# Mutating a minibinder against KIF16B

The target was the kinesin-like protein KIF16B.

Target sequence: MPSLALNTEDIEEPVVVVIPSFTLRGYGTDTHHEFEVKIRVLEEETWSVFRRYRRFREMHEHLKKKYPEVAALQFPPKKWFGNRTEKVVKERQNQLQEYVQNVLRVCRKNPDCPLHPNKSKYLSKQTLFEFSLFFKKGVFESSKHGTG

Starting binder sequence: NSLAEIEAMNADQLEDKVDSYGNIIYELVQKYIELKKTGSASDEELEKIIEEIKENTKILIKYMKQFYIVKQ

Structure prediction before any mutation:
């Protein structure tokens, strides 16, 4: 195959995150949606974690304290009415996906972040978990809120 | 809905209550709009829905106030 021009603008993303689906969980007052967060680090196998909106908000608030630049990112606000409607959940799916992609990109530029190129020559799942346990399977199983 | 029970809840429990009552209120508002649009409900039935909205809103406000106290 002919070699590609070096000015190809496809920035290779070492951490790829998408939110391809959501499902309704729980019953009664514990009824909520969980979003599938599908992750890949470099060439490793993908994995998924399932997180409700509140977990994204908690991650955002935590990262905001560590990395001041996170405060400028758009984060979908809590809605007190109609937050279980399909319209709201689909809007959140897109907004949360964009947010996660943005927070990773922004924080990776910070020299104090475990994901920064100078701090992590060998980027791995463990590096991502050091950045935030939000991405680690099983972390919220002991949560007082059950699954997500 | 005793005051002692509400004051004993943590932030996540309070948020779940606010979400639940918010959903109840949302559905009542949608029901009111639909019945008004179709003309299929009496004035008395519509007023009953309004009273249910008012009652659930009072409960929601109690939980929401405590939620912001706990989150502070």
């Amino acid at each position: 195959m002919p070699s590609l021009a070096l000015n190809t603008e496809d920035i290779e993303e070492p951490v790829v995150v998408v939110i391809p689906s959501f499902t309704l969980r729980g019953y009664g007052t514990d009824t909520h949606h969980e979003f599938e967060v599908k992750i890949r680090v470099l060439e490793e196998e993908t994995w998924s974690v399932f997180r409700r909106y509140r977990r994204f908000r908690e991650m955002h608030e935590h990262l905001k304290k560590k990395y001041p630049e996170v405060a400028a990112l758009q984060f979908p606000p809590k809605k007190w009415f109609g937050n279980r409607t399909e319209k709201v959940v689909k809007e959140r799916q897109n907004q949360l996906q964009e947010y996660v992609q943005n927070v990773l990109r922004v924080c990776r530029k910070n020299p104090d972040c475990p994901l920064h190129p100078n701090k992590s020559k060998y980027l791995s799942k463990q590096t991502l978990f050091e950045f935030s346990l939000f991405f680690k399977k099983g972390v919220f199983e002991s949560s007082k809120h059950g699954t997500g | 809905n005793s005051l002692a029970e509400i004051e004993a809840m943590n932030a996540d429990q309070l948020e779940d209550k606010v979400d639940s009552y918010g959903n109840i209120i949302y559905e009542l508002v949608q029901k009111y709009i639909e019945l008004k649009k179709t003309g299929s409900a009496s004035d008395e039935e519509l007023e009953k829905i309004i009273e249910e909205i008012k009652e659930n809103t009072k409960i929601l406000i109690k939980y929401m106030k405590q939620f912001y106290i706990v989150k502070q």

All structures and binding effects described here were predicted by computation, not measured.

## The acidic face of helix 2 and its surroundings

Round 1 tried D19Y+F67L on the starting design, the initial template, and was flagged for a large predicted affinity loss. The binder's Asp19 had formed a salt bridge with target Lys78 and a hydrogen bond with target Asn83, while its Phe67 had rested against target Trp80. The variant could not be placed reliably, and neither mutation could be blamed alone.

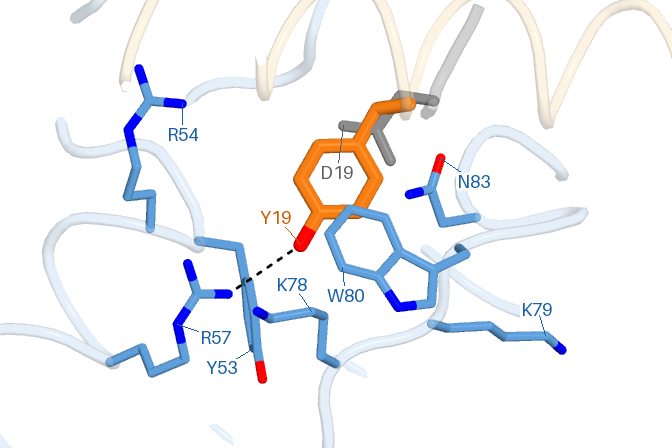
D19Y, with the old side chain gray, the new one orange and target residues, including Lys78, Trp80 and Asn83, blue. These views use one predicted model apiece and draw its polar contacts as dashes; the text goes by what most predictions agree on, which may be fewer bonds.

Introducing N10P+S20A in round 2 left predicted affinity about the same, and the template stayed. Binder position 10, in a loop, made no lasting target contact in either form. The binder's Ala20 lay against target Thr29 as serine had, suggesting that the hydroxyl added little.

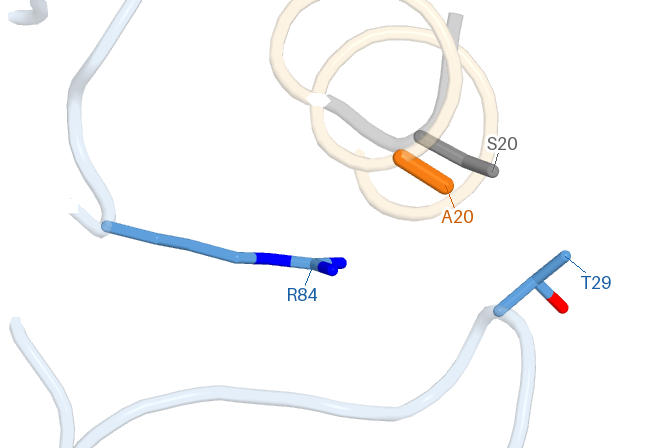
S20A beside target Thr29 and Arg84.

When round 3 made D16N+Y26F, modelled binding stayed put, and neither mutation was kept. Binder position 16 traded salt bridges with target Arg52 and Arg54 for hydrogen bonds, and no longer held a like charge near target Asp30. The binder's Phe26 preserved tyrosine's packing against target Gly82 and Thr85 and also reached Phe81.

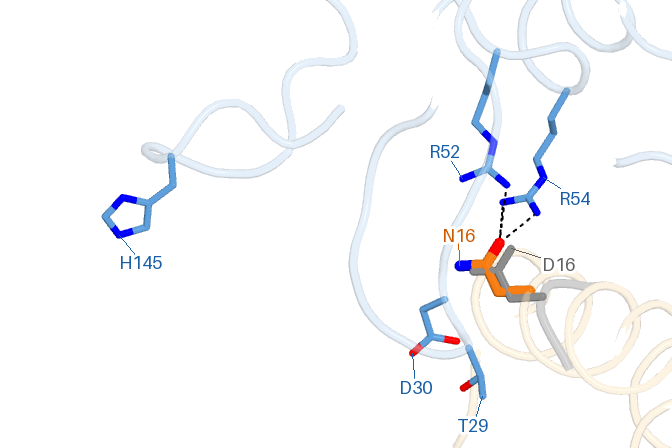
D16N among target Asp30, Arg52 and Arg54.

Round 4 flagged D16F for a large predicted drop in affinity, and it was discarded. No dependable bound structure emerged. Phenylalanine cannot form aspartate's salt bridges with target Arg52 and Arg54, and its ring was probably too bulky for this polar site.

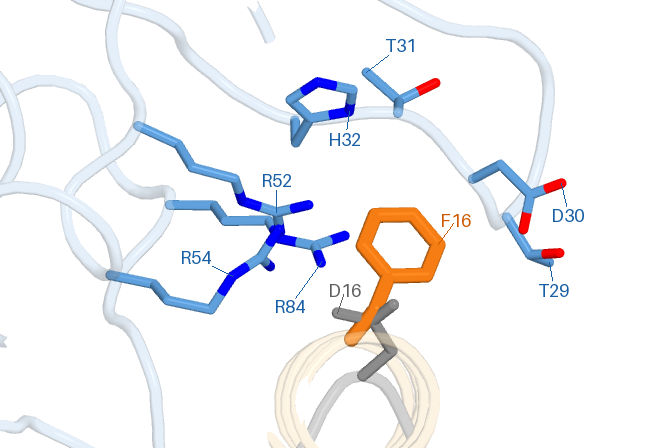
D16F with nearby target residues, including Asp30, Arg52 and Arg54.

Introducing D16N alone in round 5 left computed affinity essentially unchanged, so the template stood. The binder's Asn16 hydrogen-bonded to target Arg54, which also gained a salt bridge from binder Asp19, as in round 3. That substitute pairing, with less repulsion from target Asp30, may have offset the missing charge.

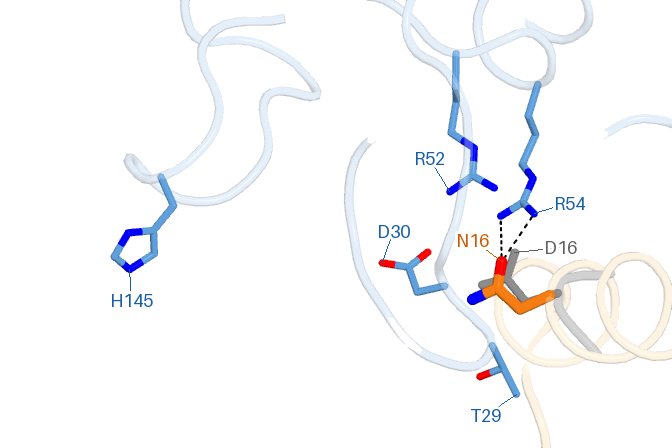
D16N near target Thr29, Asp30, Arg52 and Arg54.

With D12E+S20A in round 6, predicted binding held level, and the pair was not adopted. The binder's longer Glu12 still leaned on target Arg54 and remained near the like-charged Glu58, but its salt bridge moved from target Arg54 to Arg55. Either arginine seemed an acceptable partner. Binder Ala20 again touched target Thr29.

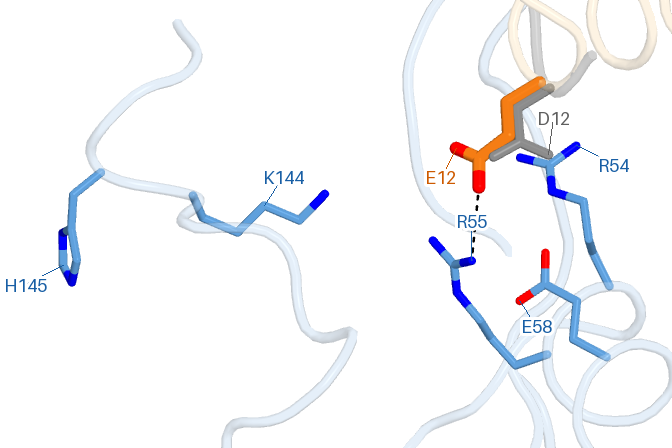
D12E beside target Arg54, Arg55 and Glu58.

Round 7 flagged Q13S+D16E for a steep predicted affinity loss, and the pair was dropped. Binder Gln13 had lacked a stable contact, so suspicion fell on position 16, where even a slightly longer acid might fit poorly against target Arg52 and Arg54. With two mutations and no trustworthy complex, this remained an inference.

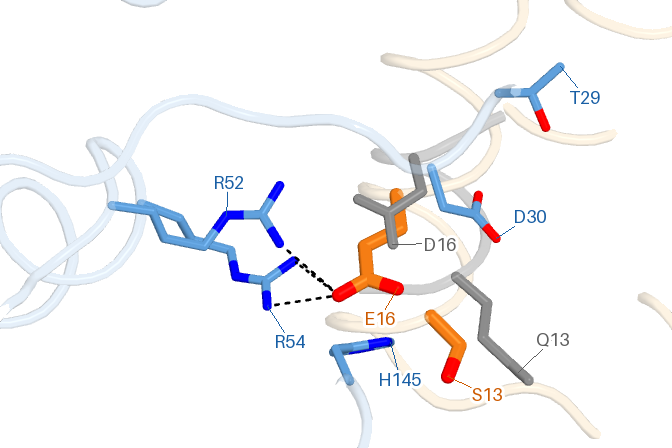
Q13S+D16E near target Thr29, Asp30, Arg52 and Arg54.

Introducing D16Y+G22Y in round 8 sharply decreased predicted affinity, leaving the template in place. The variant had no reliable binding geometry. Binder Tyr16 removed the charge that had paired with target Arg52 and Arg54, while a ring replacing binder Gly22, which had only grazed target Trp80 and Phe81, may have added crowding.

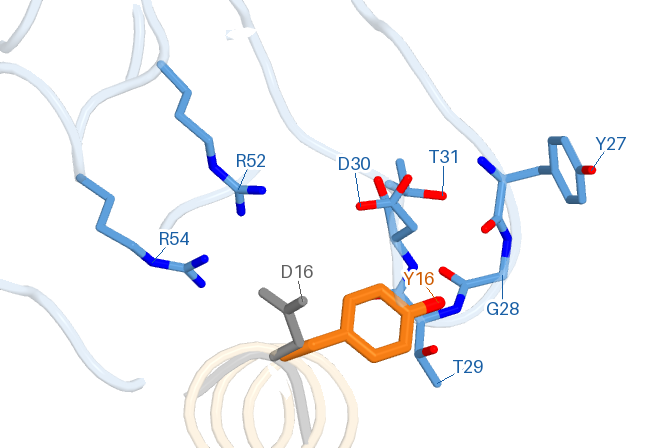
D16Y laid onto the earlier design's pose, near target Asp30, Arg52 and Arg54.

When round 9 made N10Q+D16Y, modelled binding went far down, and this pair was also rejected. Its placement on the target was again uncertain. Because binder position 10 had tolerated proline, the aromatic ring at 16 was the likelier cause, in line with D16F.

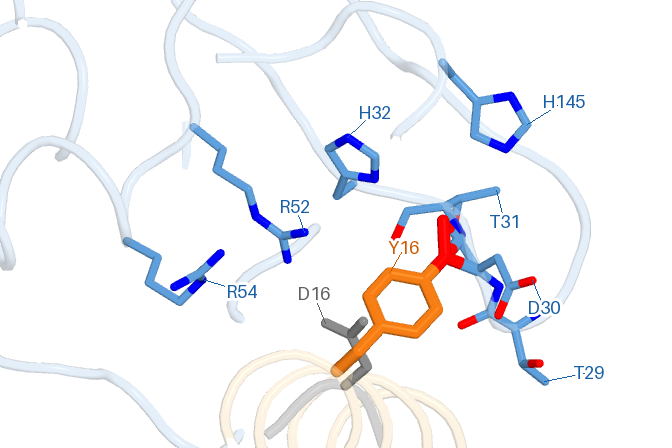
D16Y among target residues including Asp30, His32, Arg52 and Arg54.

## Helices 2 and 3 and the target's Trp80 loop

Round 10 flagged F67Y for a predicted affinity gain, and the variant became the template. Binder residue 67 packed against target Trp80 both before and after, so the contacts did not explain the gain. Tyrosine's added hydroxyl may have suited a position near the target's charged Arg57.

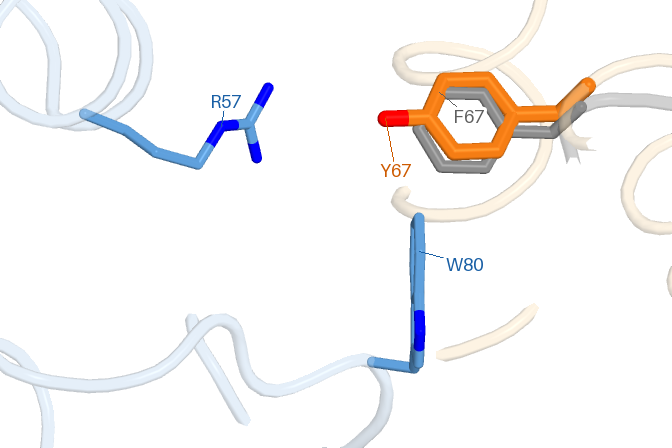
F67Y beside target Arg57 and Trp80.

Introducing V18A+S20N in round 11 increased predicted affinity, and both mutations were carried forward. The binder's smaller Ala18 still touched target Trp80. Where binder Ser20 had simply rested on target Thr29, Asn20 hydrogen-bonded to target Asp30 and Arg84, a role suited to an amide that both donates and accepts. New hydrogen bonds also joined binder Asn23 to the backbone of target Asn83, and binder Tyr67 to target Arg57. This polar network was a plausible cause, though neither mutation was tested alone.

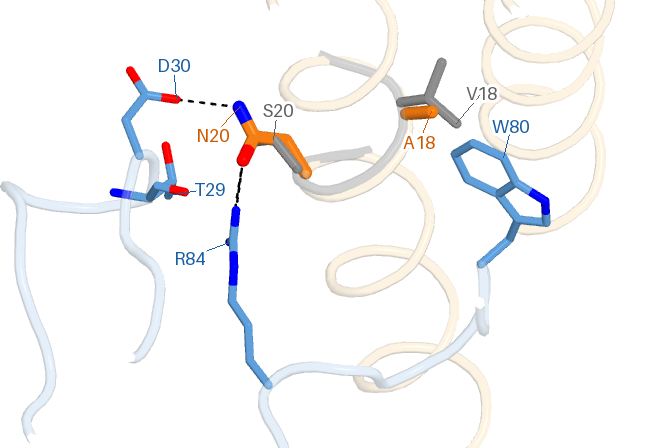
V18A+S20N with target Thr29, Asp30, Trp80 and Arg84.

With K48Q in round 12, computed binding stayed about where it was, and the template kept its lysine. Neither side chain at this helix 3 position engaged the target. The hydrogen bond from binder Tyr67 to target Arg57 disappeared, suggesting that it mattered little.

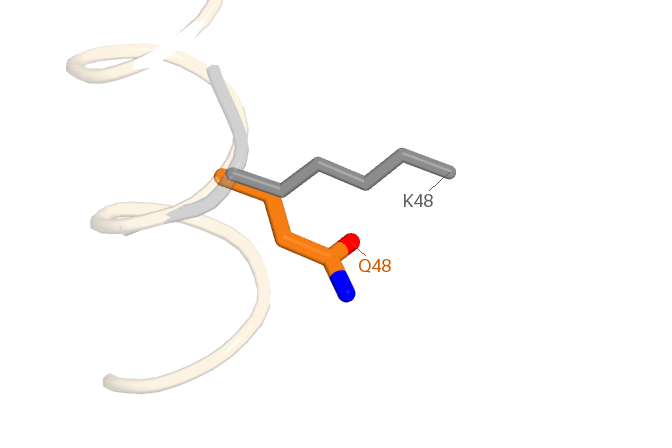
K48Q, with no target residue close enough to draw.

Round 13 flagged D19E+L60F for a predicted rise in affinity, and the pair entered the template. The binder's Glu19 kept aspartate's links to target Lys78 and Asn83, and its longer chain also lay against Trp80. Binder Leu60 had by then no persistent contact, whereas Phe60 reached target Trp80 and Phe81. Either mutation could have helped by covering more of these aromatic side chains.

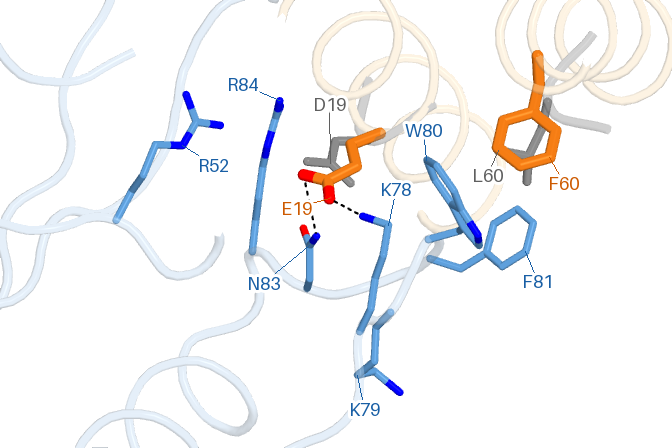
D19E+L60F near target Lys78, Trp80, Phe81 and Asn83.

When round 14 made the reversions E19D+N20S, predicted binding went down, so the template was retained. Binder Asp19 kept the same target partners as glutamate, but Ser20 lost asparagine's hydrogen bonds to target Asp30, Arg84 and the Thr29 backbone. Binder Asn23 also let go of the target backbone at Gly82 and Asn83. The contacts pointed toward position 20 without isolating it.

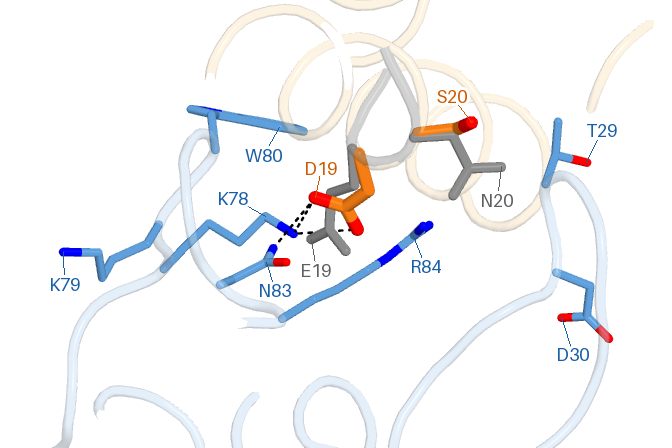
E19D+N20S near target Thr29, Asp30, Lys78 and Arg84.

## The salt bridges and their neighbors

Round 15 flagged E15Q+Y67D for a large predicted affinity loss, and it was set aside. Binder Glu15 had formed salt bridges with target Arg54, Arg57 and Lys78, whereas neutral Gln15 kept only the packing against Trp80. Binder Asp67 lost the contact that tyrosine had made with that same target tryptophan. Lost charge pairing and lost aromatic packing may both have contributed.

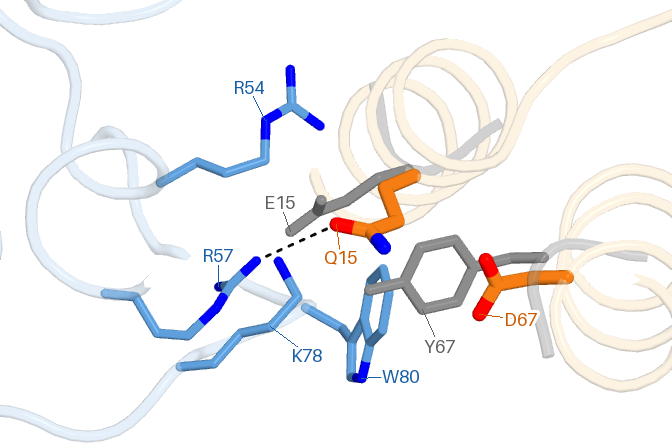
E15Q+Y67D with target Arg54, Arg57, Lys78 and Trp80.

Introducing E15Q+D16Q in round 16 greatly decreased computed affinity, and neither mutation was kept. Both binder positions lost all their salt bridges. The binder's Gln16 hydrogen-bonded to target Arg52 and the backbone of Thr29 and Thr31, but neutral contacts apparently could not replace these acids against so basic a surface.

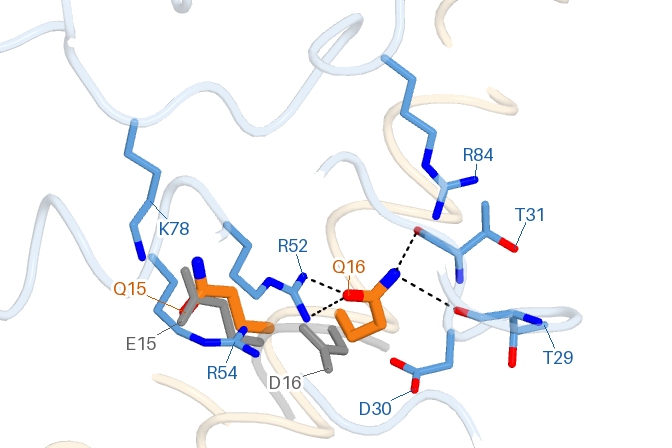
E15Q+D16Q near target Thr29, Thr31, Arg52, Arg54 and Lys78.

With E19L+N23W in round 17, modelled binding fell, and the template stood. Binder Leu19 still touched target Trp80 but gave up the polar links to Lys78 and Asn83. Binder Trp23 lay across target Gly82, Arg84 and Thr85 without asparagine's hydrogen bonds to that loop. Added nonpolar surface seemed a poor trade for specific polar pairing.

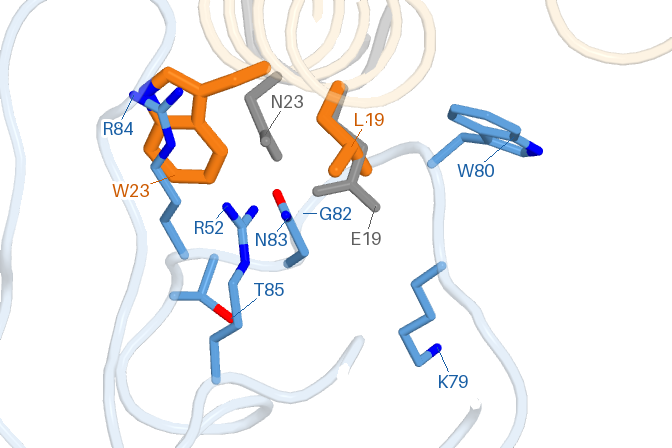
E19L+N23W beside target Trp80, Gly82, Asn83, Arg84 and Thr85.

Round 18 flagged D12L+D16N for a severe predicted affinity loss, and the pair was discarded. Binder Leu12 kept its packing against target Arg54 but lost the salt bridges to Arg54 and Arg55, while binder Asn16 offered only hydrogen bonding to Arg54. Binder Asn20 also lost its bonds to target Thr29 and Asp30. Since D16N had been tolerated on an earlier template, the cause was probably the loss of the acid at 12, or of both acids together.

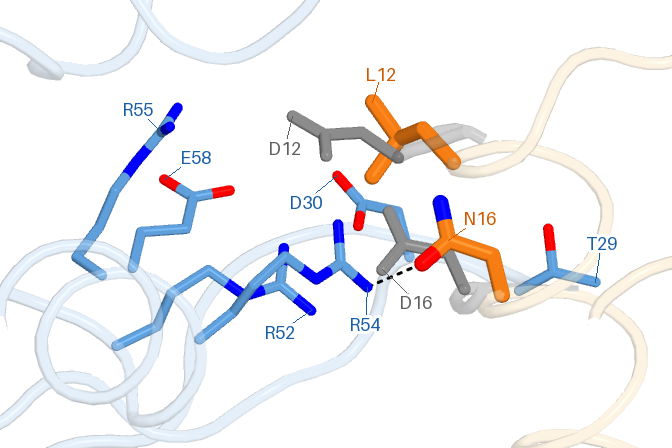
D12L+D16N near target Arg52, Arg54, Arg55 and Glu58.

## The hydrophobic face of helix 3

Introducing F60I+Y68F in round 19 increased predicted affinity, and both mutations were adopted. The binder's Ile60 touched only target Phe81, where phenylalanine had also reached Trp80, and binder Phe68 met target Trp80 as tyrosine had. Target Phe81 gained binder Ile25 as a partner and lost binder Tyr26, while binder Asn23 added a hydrogen bond to the backbone of target Arg84. The smaller side chains may have let the loop settle more favorably, but their separate effects were unknown.

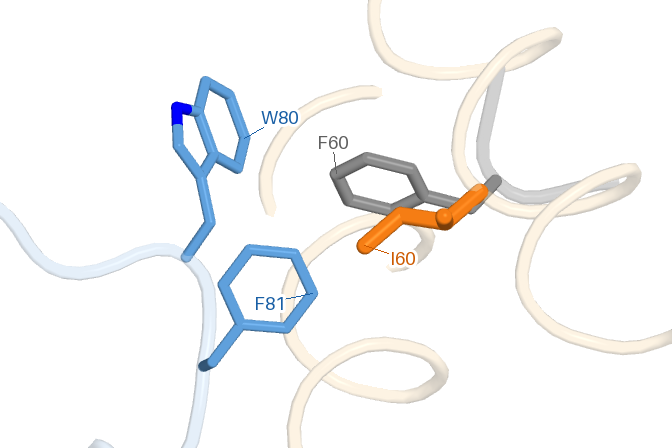
F60I beside target Trp80 and Phe81.

## The whole interface

The round 19 design was the best overall, with predicted binding far better than that of the start. It carried V18A+D19E+S20N+L60I+F67Y+Y68F, and its interface was modelled with confidence.

Final binder sequence: NSLAEIEAMNADQLEDKAENYGNIIYELVQKYIELKKTGSASDEELEKIIEEIKENTKIIIKYMKQYFIVKQ

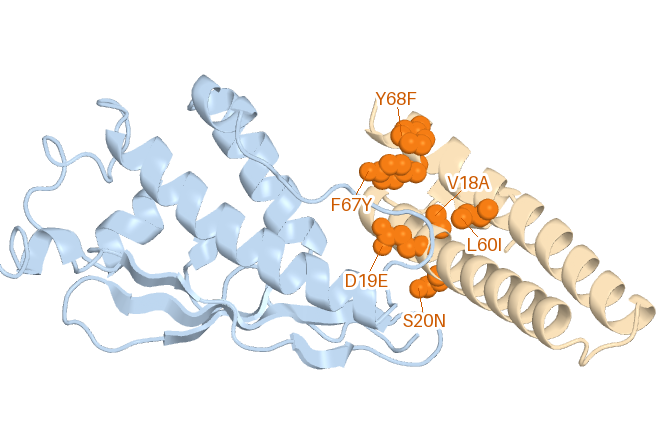
The final complex, with the target pale blue, the binder pale orange and side chains that differ from the start as orange spheres.

The predictions favored a row of acids on binder helix 2 facing the target's basic residues: Asp12 for Arg54 and Arg55, Glu15 for Arg54, Arg57 and Lys78, Asp16 for Arg52 and Arg54, and Glu19 for Lys78. Position 12 accepted either acid. Position 16 appeared to need a short polar side chain, since asparagine was the only replacement tolerated among those tried.

Beside the acids, the predictions favored asparagines at binder positions 20 and 23, the first bonding to target Thr29, Asp30 and Arg84, and the second to the target backbone from Gly82 to Arg84. They also favored hydrophobic cover for the target's aromatic loop residues. Binder Ala18, Met64, Tyr67 and Phe68 surrounded target Trp80, binder Ile25 and Ile60 met target Phe81, and binder Tyr26 covered target Gly82 and Thr85. Of the retained mutations, only F67Y had its predicted benefit shown in isolation.

The predictions disfavored longer or aromatic residues at binder position 16. They also went against paired mutations that removed the acid at 12, 15 or 19, gave up the amide at 20 or 23, or took the ring from 67, although those pairs left each position's share of the loss uncertain.